Minibinder design against an archaeal ZPR1-type zinc finger protein

The binder covers a surface made of a helical face, the edge of a neighboring strand and several loops, where hydrophobic side chains lie among charged ones. The target is an archaeal protein containing a ZPR1-type zinc finger domain, and the binder is a 79-residue helical minibinder. All structures and binding changes here are predictions from a computational model, not observations.

Target sequence: MLIQCPICKKGKLNFESRKHEIPYFGEVIETLVYCPICGYKHVDTLTFGEKEPVRYILKVSGEEDLKIRVVRSSRCRIKIPELGVTVTPGAYCEGFISNVEGVLCRIEDVVKFARRWNEKKANKLLLEIDKIKKGKKEIHLIFEDPTGNSAIISKKVRKEKLEI

Starting binder: GISLLSLIRQFLEIANSLDLDFPSNPQELAIELAEAYFETTGDKEETKRSLKQAVIVLKLEDPDVDVEEALKEFERRIQ

A model of the two together, with the target as the first chain:
Amino acid sequence: MLIQCPICKKGKLNFESRKHEIPYFGEVIETLVYCPICGYKHVDTLTFGEKEPVRYILKVSGEEDLKIRVVRSSRCRIKIPELGVTVTPGAYCEGFISNVEGVLCRIEDVVKFARRWNEKKANKLLLEIDKIKKGKKEIHLIFEDPTGNSAIISKKVRKEKLEI
Amino acid sequence: GISLLSLIRQFLEIANSLDLDFPSNPQELAIELAEAYFETTGDKEETKRSLKQAVIVLKLEDPDVDVEEALKEFERRIQ
Repeated sequence: MLIQCPICKKGKLNFESRKHEIPYFGEVIETLVYCPICGYKHVDTLTFGEKEPVRYILKVSGEEDLKIRVVRSSRCRIKIPELGVTVTPGAYCEGFISNVEGVLCRIEDVVKFARRWNEKKANKLLLEIDKIKKGKKEIHLIFEDPTGNSAIISKKVRKEKLEI
Repeated sequence: GISLLSLIRQFLEIANSLDLDFPSNPQELAIELAEAYFETTGDKEETKRSLKQAVIVLKLEDPDVDVEEALKEFERRIQ
């Protein structure tokens, strides 16, 4: 059965998946739903193995830590307490395979456009993000995923059971 | 560069934590982001296409979102 595109209502949604093998972690399935007519798309990630709610806590202490791989599902909450940032999942949320720097850059992109409404606070936050990217400020990166489809892939990460 | 749809998605995920004075109404936020995006890119038709996709995604969660009104308001603001 084909599913009609909810955006243009003219096309049918295509479903694709790509398998990624991540060293020291295993397989991750990246799913793509898209409409070839209007270009609507939604990306998510699925992992094999643990399906219990999970929390990962990573102390990010320098430029080398920016390369630490991450897998984020569309249901994962991301927290960086030192910046006062929480990324809250919703129906519009996407999954991705990236690294610590990629998470920071996504937040940075939002804050850059937020200058439109509060330039002073936005610029202050951009300076803090820049310090982190240069290894001059330590933070904690926290993933909380009730589906178990997210991970921070590092030997130094703390993994906990997430109580829902 | 980041696409407008991706930008709006990321804003909605982060909005409540970032006390940066942006609109709390998702449709208004999408329109204002589209204005800012157009000011940066100069590409009216690409911005309109992306805004339409974004507000339809918003409507999937909130039936009170008015796609046609959002597009008309964007056009009015960028005259």

At the start, binder helix 1 lies between the target's strand around V87 and its helix bearing V110, F113 and W117. The following binder loop and helix 2 also meet that target helix, while helix 3 reaches the target's I7, Y40 and Y92. Each round mutates the best design so far, called the parent sequence.

Round 1 changes E to K at position 13, in helix 1, and predicted binding moves downward. The glutamate forms a salt bridge with target R72 and packs against V87. Lysine loses both contacts, though the backbone hydrogen bond to target T88 survives. Putting a positive charge near an arginine is the likely cost, and the mutation is dropped.

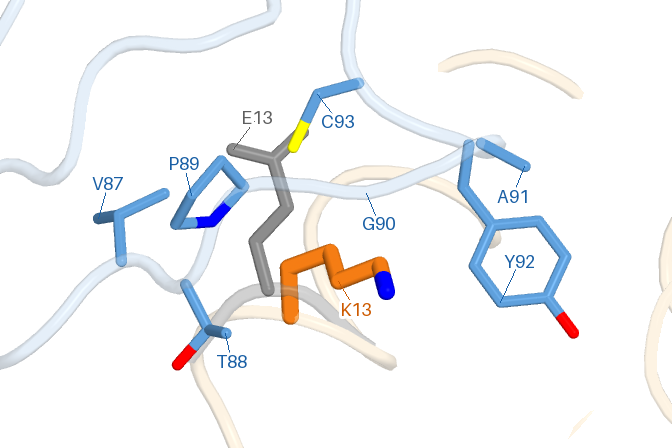
E to K at position 13 beside target V87, T88, Y92 and C93, with the old side chain gray, the new one orange and target residues blue. These views use one predicted model apiece and draw its polar contacts as dashes; the text goes by what most predictions agree on, which may be fewer bonds.

Round 2 changes V to L at position 57, in helix 3, and neither variant nor parent sequence is the better predicted binder. Both side chains touch target Y40, but leucine reaches target I7 in place of Y92. This looks like an even trade of hydrophobic contacts, and valine stays.

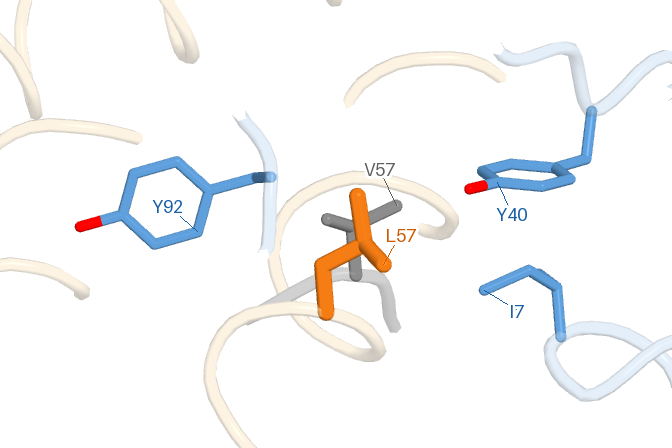
V to L at position 57, with target I7, Y40 and Y92.

Round 3 combines L to I at position 7, F to L at position 11 and I to K at position 56, which together reduce predicted binding. In helix 1, the binder's F11 spans target V110, F113, A114 and W117, whereas the smaller leucine reaches only V110 and W117. Position 7 still touches target F113, and position 56 now sets a charged residue against the target's hydrophobic I7. The lost ring and the new charge are both plausible causes, and all three mutations are discarded.

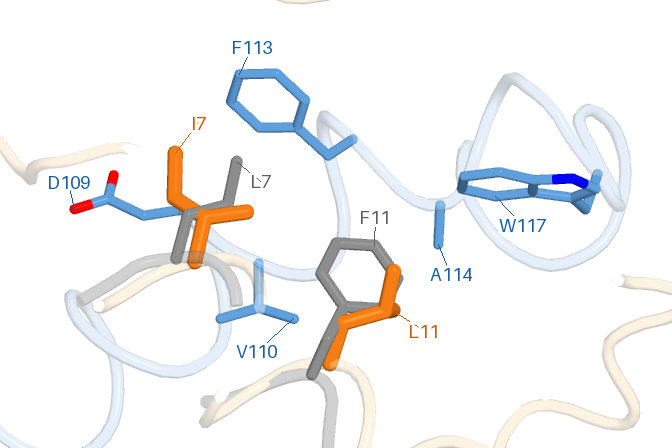
F to L at position 11 and L to I at position 7, with target V110, F113, A114 and W117.

Round 4 changes T to E at position 40, in helix 2, which confers essentially no change in predicted binding. Threonine has no lasting contact with the target, while glutamate rests against target F113. Meanwhile, binder E32 and E35 lose their salt bridges to target R116, perhaps offsetting any gain. The parent sequence stands.

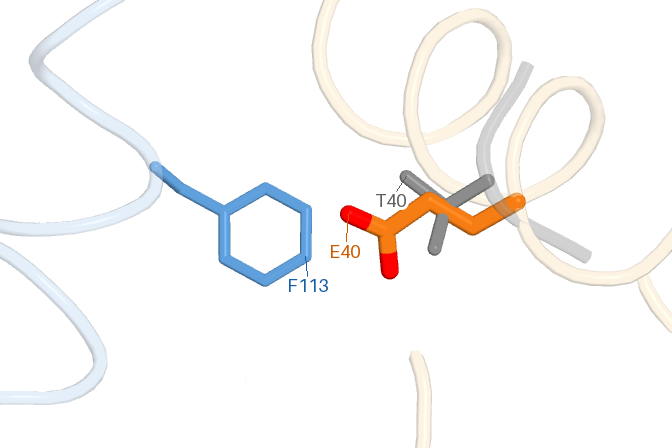
T to E at position 40, with target F113.

Round 5 changes I to M at position 2, in the binder's N-terminal loop, and is likely neutral for predicted binding. Isoleucine only grazes target D109, and methionine lies against it more fully. A nonpolar side chain probably gains little from an aspartate, and isoleucine remains.

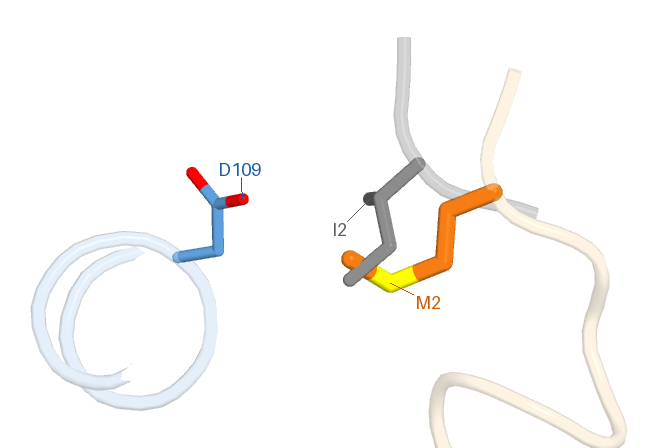
I to M at position 2, with target D109.

Round 6 combines E to K at position 13, L to V at position 20 and L to Y at position 60, and modelled binding falls sharply. Position 13 again loses target R72, and this time its backbone hydrogen bond to T88 too. In the loop after helix 1, the shorter valine leaves target A114, K121 and A122 for W117 and N118. In helix 3, tyrosine adds a hydrogen bond to the backbone of target P6. The lysine is already unfavorable alone, and the other mutations may deepen the loss. None is kept.

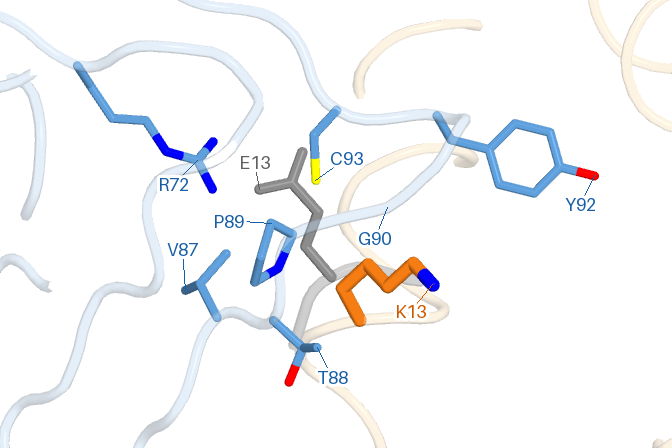
E to K at position 13, with target R72, V87, T88 and Y92.

Round 7 combines R to L at position 9, F to M at position 22 and P to R at position 23, and the parent sequence is the better predicted binder. In helix 1, R9 forms a salt bridge with target E94 and hydrogen bonds to the backbone of K41 and Y92, none of which a leucine side chain can supply. Both loop positions also lose their hold on target W117. Either loss could explain the result, and the set is dropped.

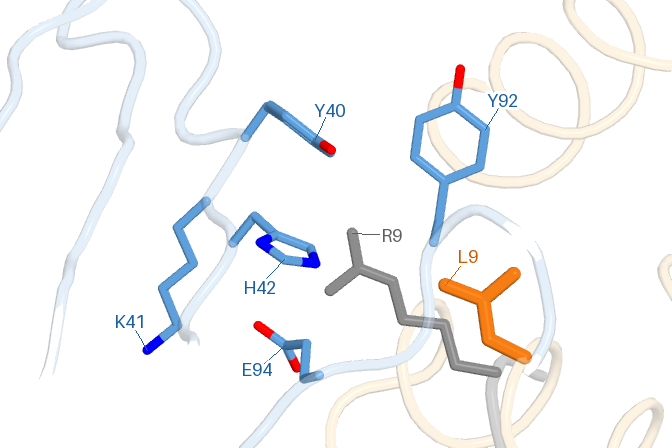
R to L at position 9, with target K41, Y92 and E94.

Round 8 changes L to F at position 20, which improves predicted binding. Phenylalanine keeps leucine's contacts with target A114, K121 and A122 and adds N118. The larger ring probably fills the space beside these small alanines more completely, outweighing the contacts that binder D21 loses with target W117 and N118. This variant becomes the parent sequence.

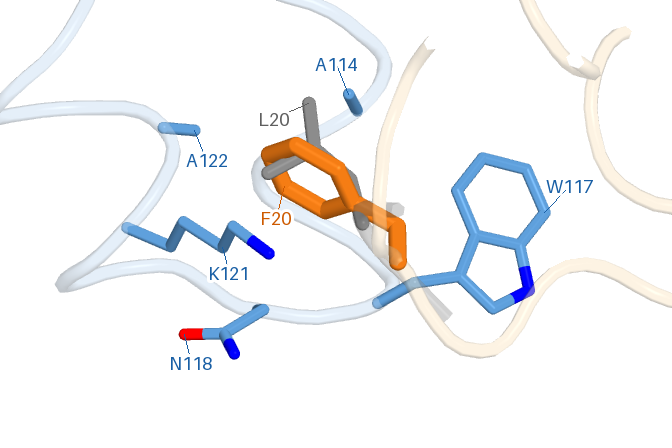
L to F at position 20, with target A114, N118, K121 and A122.

Round 9 combines F to I at position 11, E to R at position 13 and D to P at position 21, which confers greatly diminished binding in the model. Isoleucine retains only target V110 from the ring's broad footprint. Arginine gains a hydrogen bond to the backbone of target A91 but forfeits the R72 salt bridge, while proline settles against target W117 and N118. The losses echo rounds 1 and 3, though their shares cannot be separated. The parent sequence is unchanged.

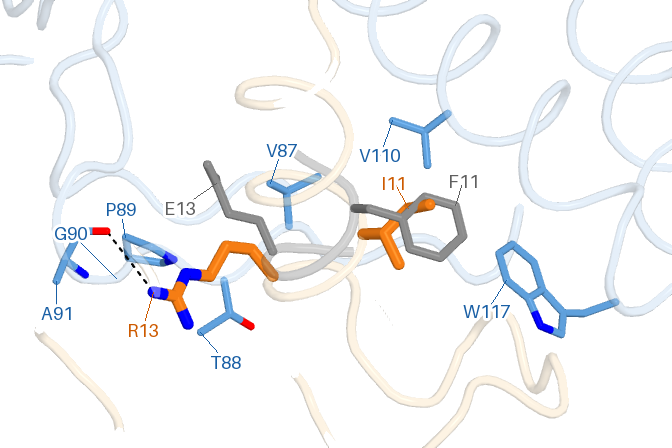
E to R at position 13 and F to I at position 11, with target T88, A91, V110 and W117.

Round 10 combines S to N at position 3, R to K at position 9 and Q to F at position 10, and is predicted to benefit binding. Position 3 stays clear of the target. Lysine keeps the salt bridge to target E94 and the hydrogen bond to the K41 backbone. Where glutamine meets only target R106, phenylalanine also reaches V87, I107 and V110. Covering that hydrophobic patch is a plausible source of the gain, but the mutation is not tested alone. All three carry forward.

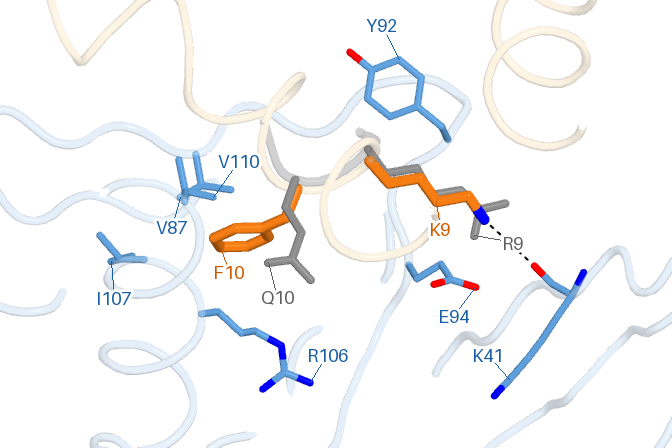
R to K at position 9 and Q to F at position 10, with target K41, V87, E94, R106, I107 and V110.

Round 11 combines F to A at position 22, I to T at position 56 and V to L at position 57, and predicted binding moves upward. Alanine gives up target A114 but still touches W117, and threonine stays against target I7. Leucine now spans target I7, Y40 and Y92. Since that same mutation is neutral in round 2, the contacts do not clearly explain the gain. The set enters the parent sequence.

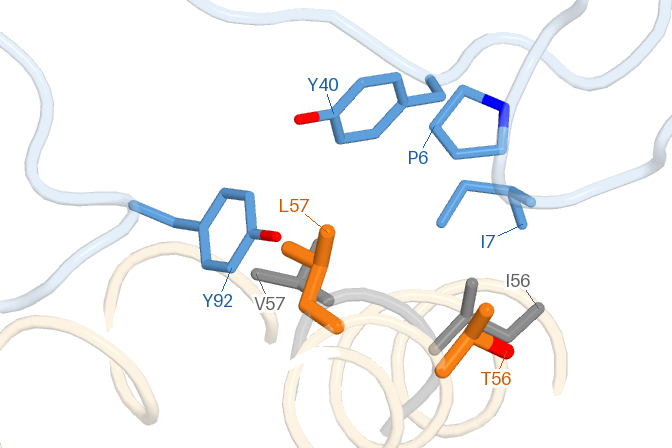
V to L at position 57 and I to T at position 56, with target I7, Y40 and Y92.

Round 12 changes E to Q at position 32, in helix 2, and the model prefers neither version as a binder. Glutamine replaces the salt bridge to target R116 with a hydrogen bond and keeps the hydrogen bond to W117. The charge therefore seems dispensable while polar contacts persist. Glutamate stays.

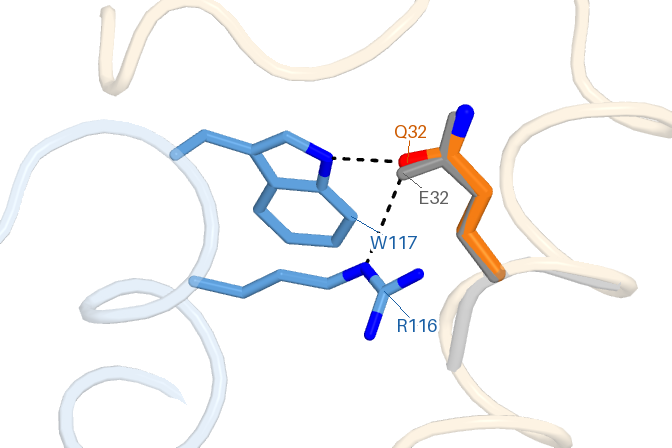
E to Q at position 32, with target R116 and W117.

Round 13 changes A to E at position 22, which does essentially nothing to predicted binding. Both residues touch target W117, and the carboxylate finds no partner on the target. This loop position appears tolerant, and alanine remains.

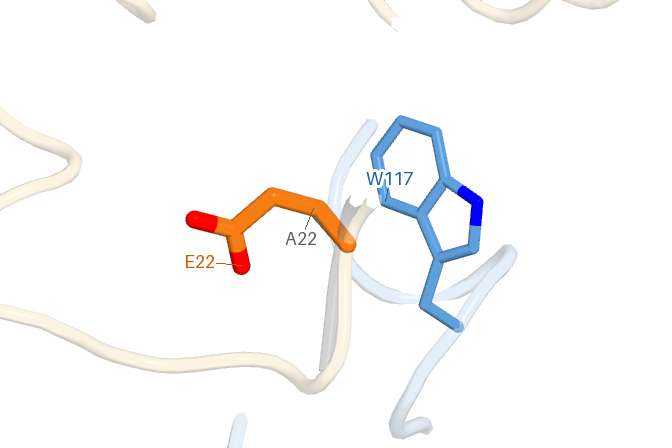
A to E at position 22, with target W117.

Round 14 combines F to P at position 10, F to L at position 20 and L to F at position 57, which confers much weaker predicted binding. Proline abandons the patch under F10, only brushing target V110, and may distort helix 1 because it lacks a backbone amide hydrogen. Positions 20 and 57 keep their partners, although the leucine reverses the favorable mutation of round 8. The variant is discarded.

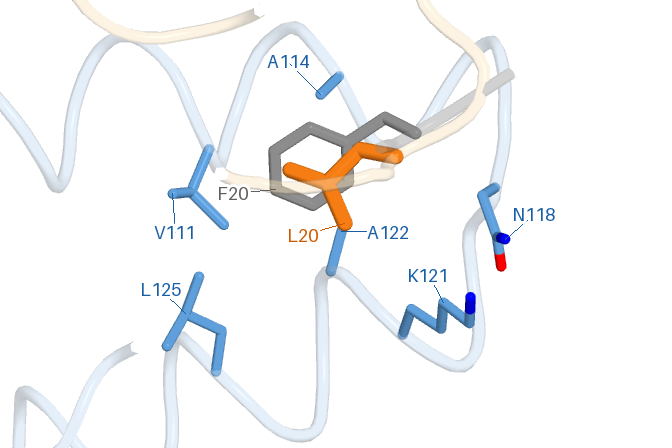
F to L at position 20, with target V111, A114, K121 and A122.

Round 15 combines E to L at position 32, E to D at position 35 and Y to P at position 37, and is predicted to be highly detrimental to binding. Leucine still touches target W117 but loses the polar contacts with it and R116. The shorter aspartate no longer reaches R116, and proline leaves target F113 and may disrupt helix 2. No single cause is isolated, and none of the mutations is kept.

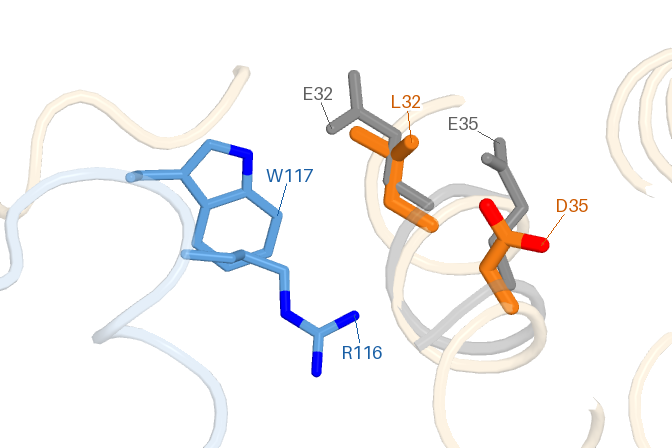
E to L at position 32 and E to D at position 35, with target R116 and W117.

The best design is the round 11 variant, which carries N3, K9, F10, F20, A22, T56 and L57. It is predicted to bind far better than the start, with a confidently modelled interface.

Final binder: GINLLSLIKFFLEIANSLDFDAPSNPQELAIELAEAYFETTGDKEETKRSLKQAVTLLKLEDPDVDVEEALKEFERRIQ

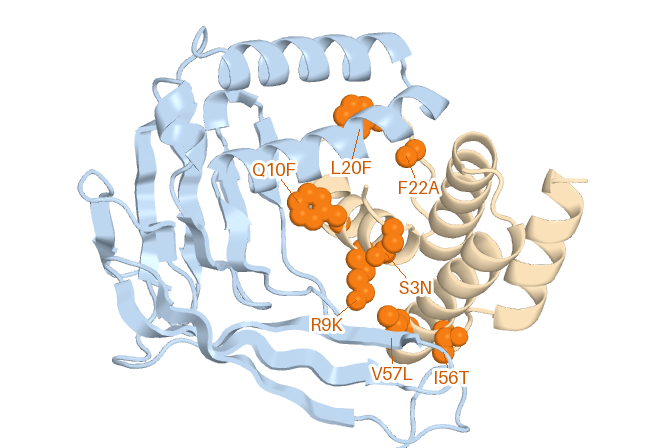
The final complex, with the target pale blue, the binder pale orange and side chains that differ from the start as orange spheres.

The predictions favor aromatic residues at binder positions 10, 11 and 20, covering the target's hydrophobic surface from V87 and I107 through V110 and W117 to A122. Only position 20 has support from a single mutation. They also favor glutamate at position 13, facing target R72, and, more tentatively, a basic residue at position 9, near the target loop holding Y92 and E94. Position 32 accepts glutamate or glutamine against target R116 and W117, position 35 pairs a glutamate with R116, and position 57 suits an aliphatic residue against target Y40. Positions 2, 22 and 40 tolerate the single mutations tried. The features to avoid, judged partly from combined mutations, are a positive charge at position 13, smaller side chains at the aromatic positions, loss of the polar contacts to target R116, and proline within the binding helices.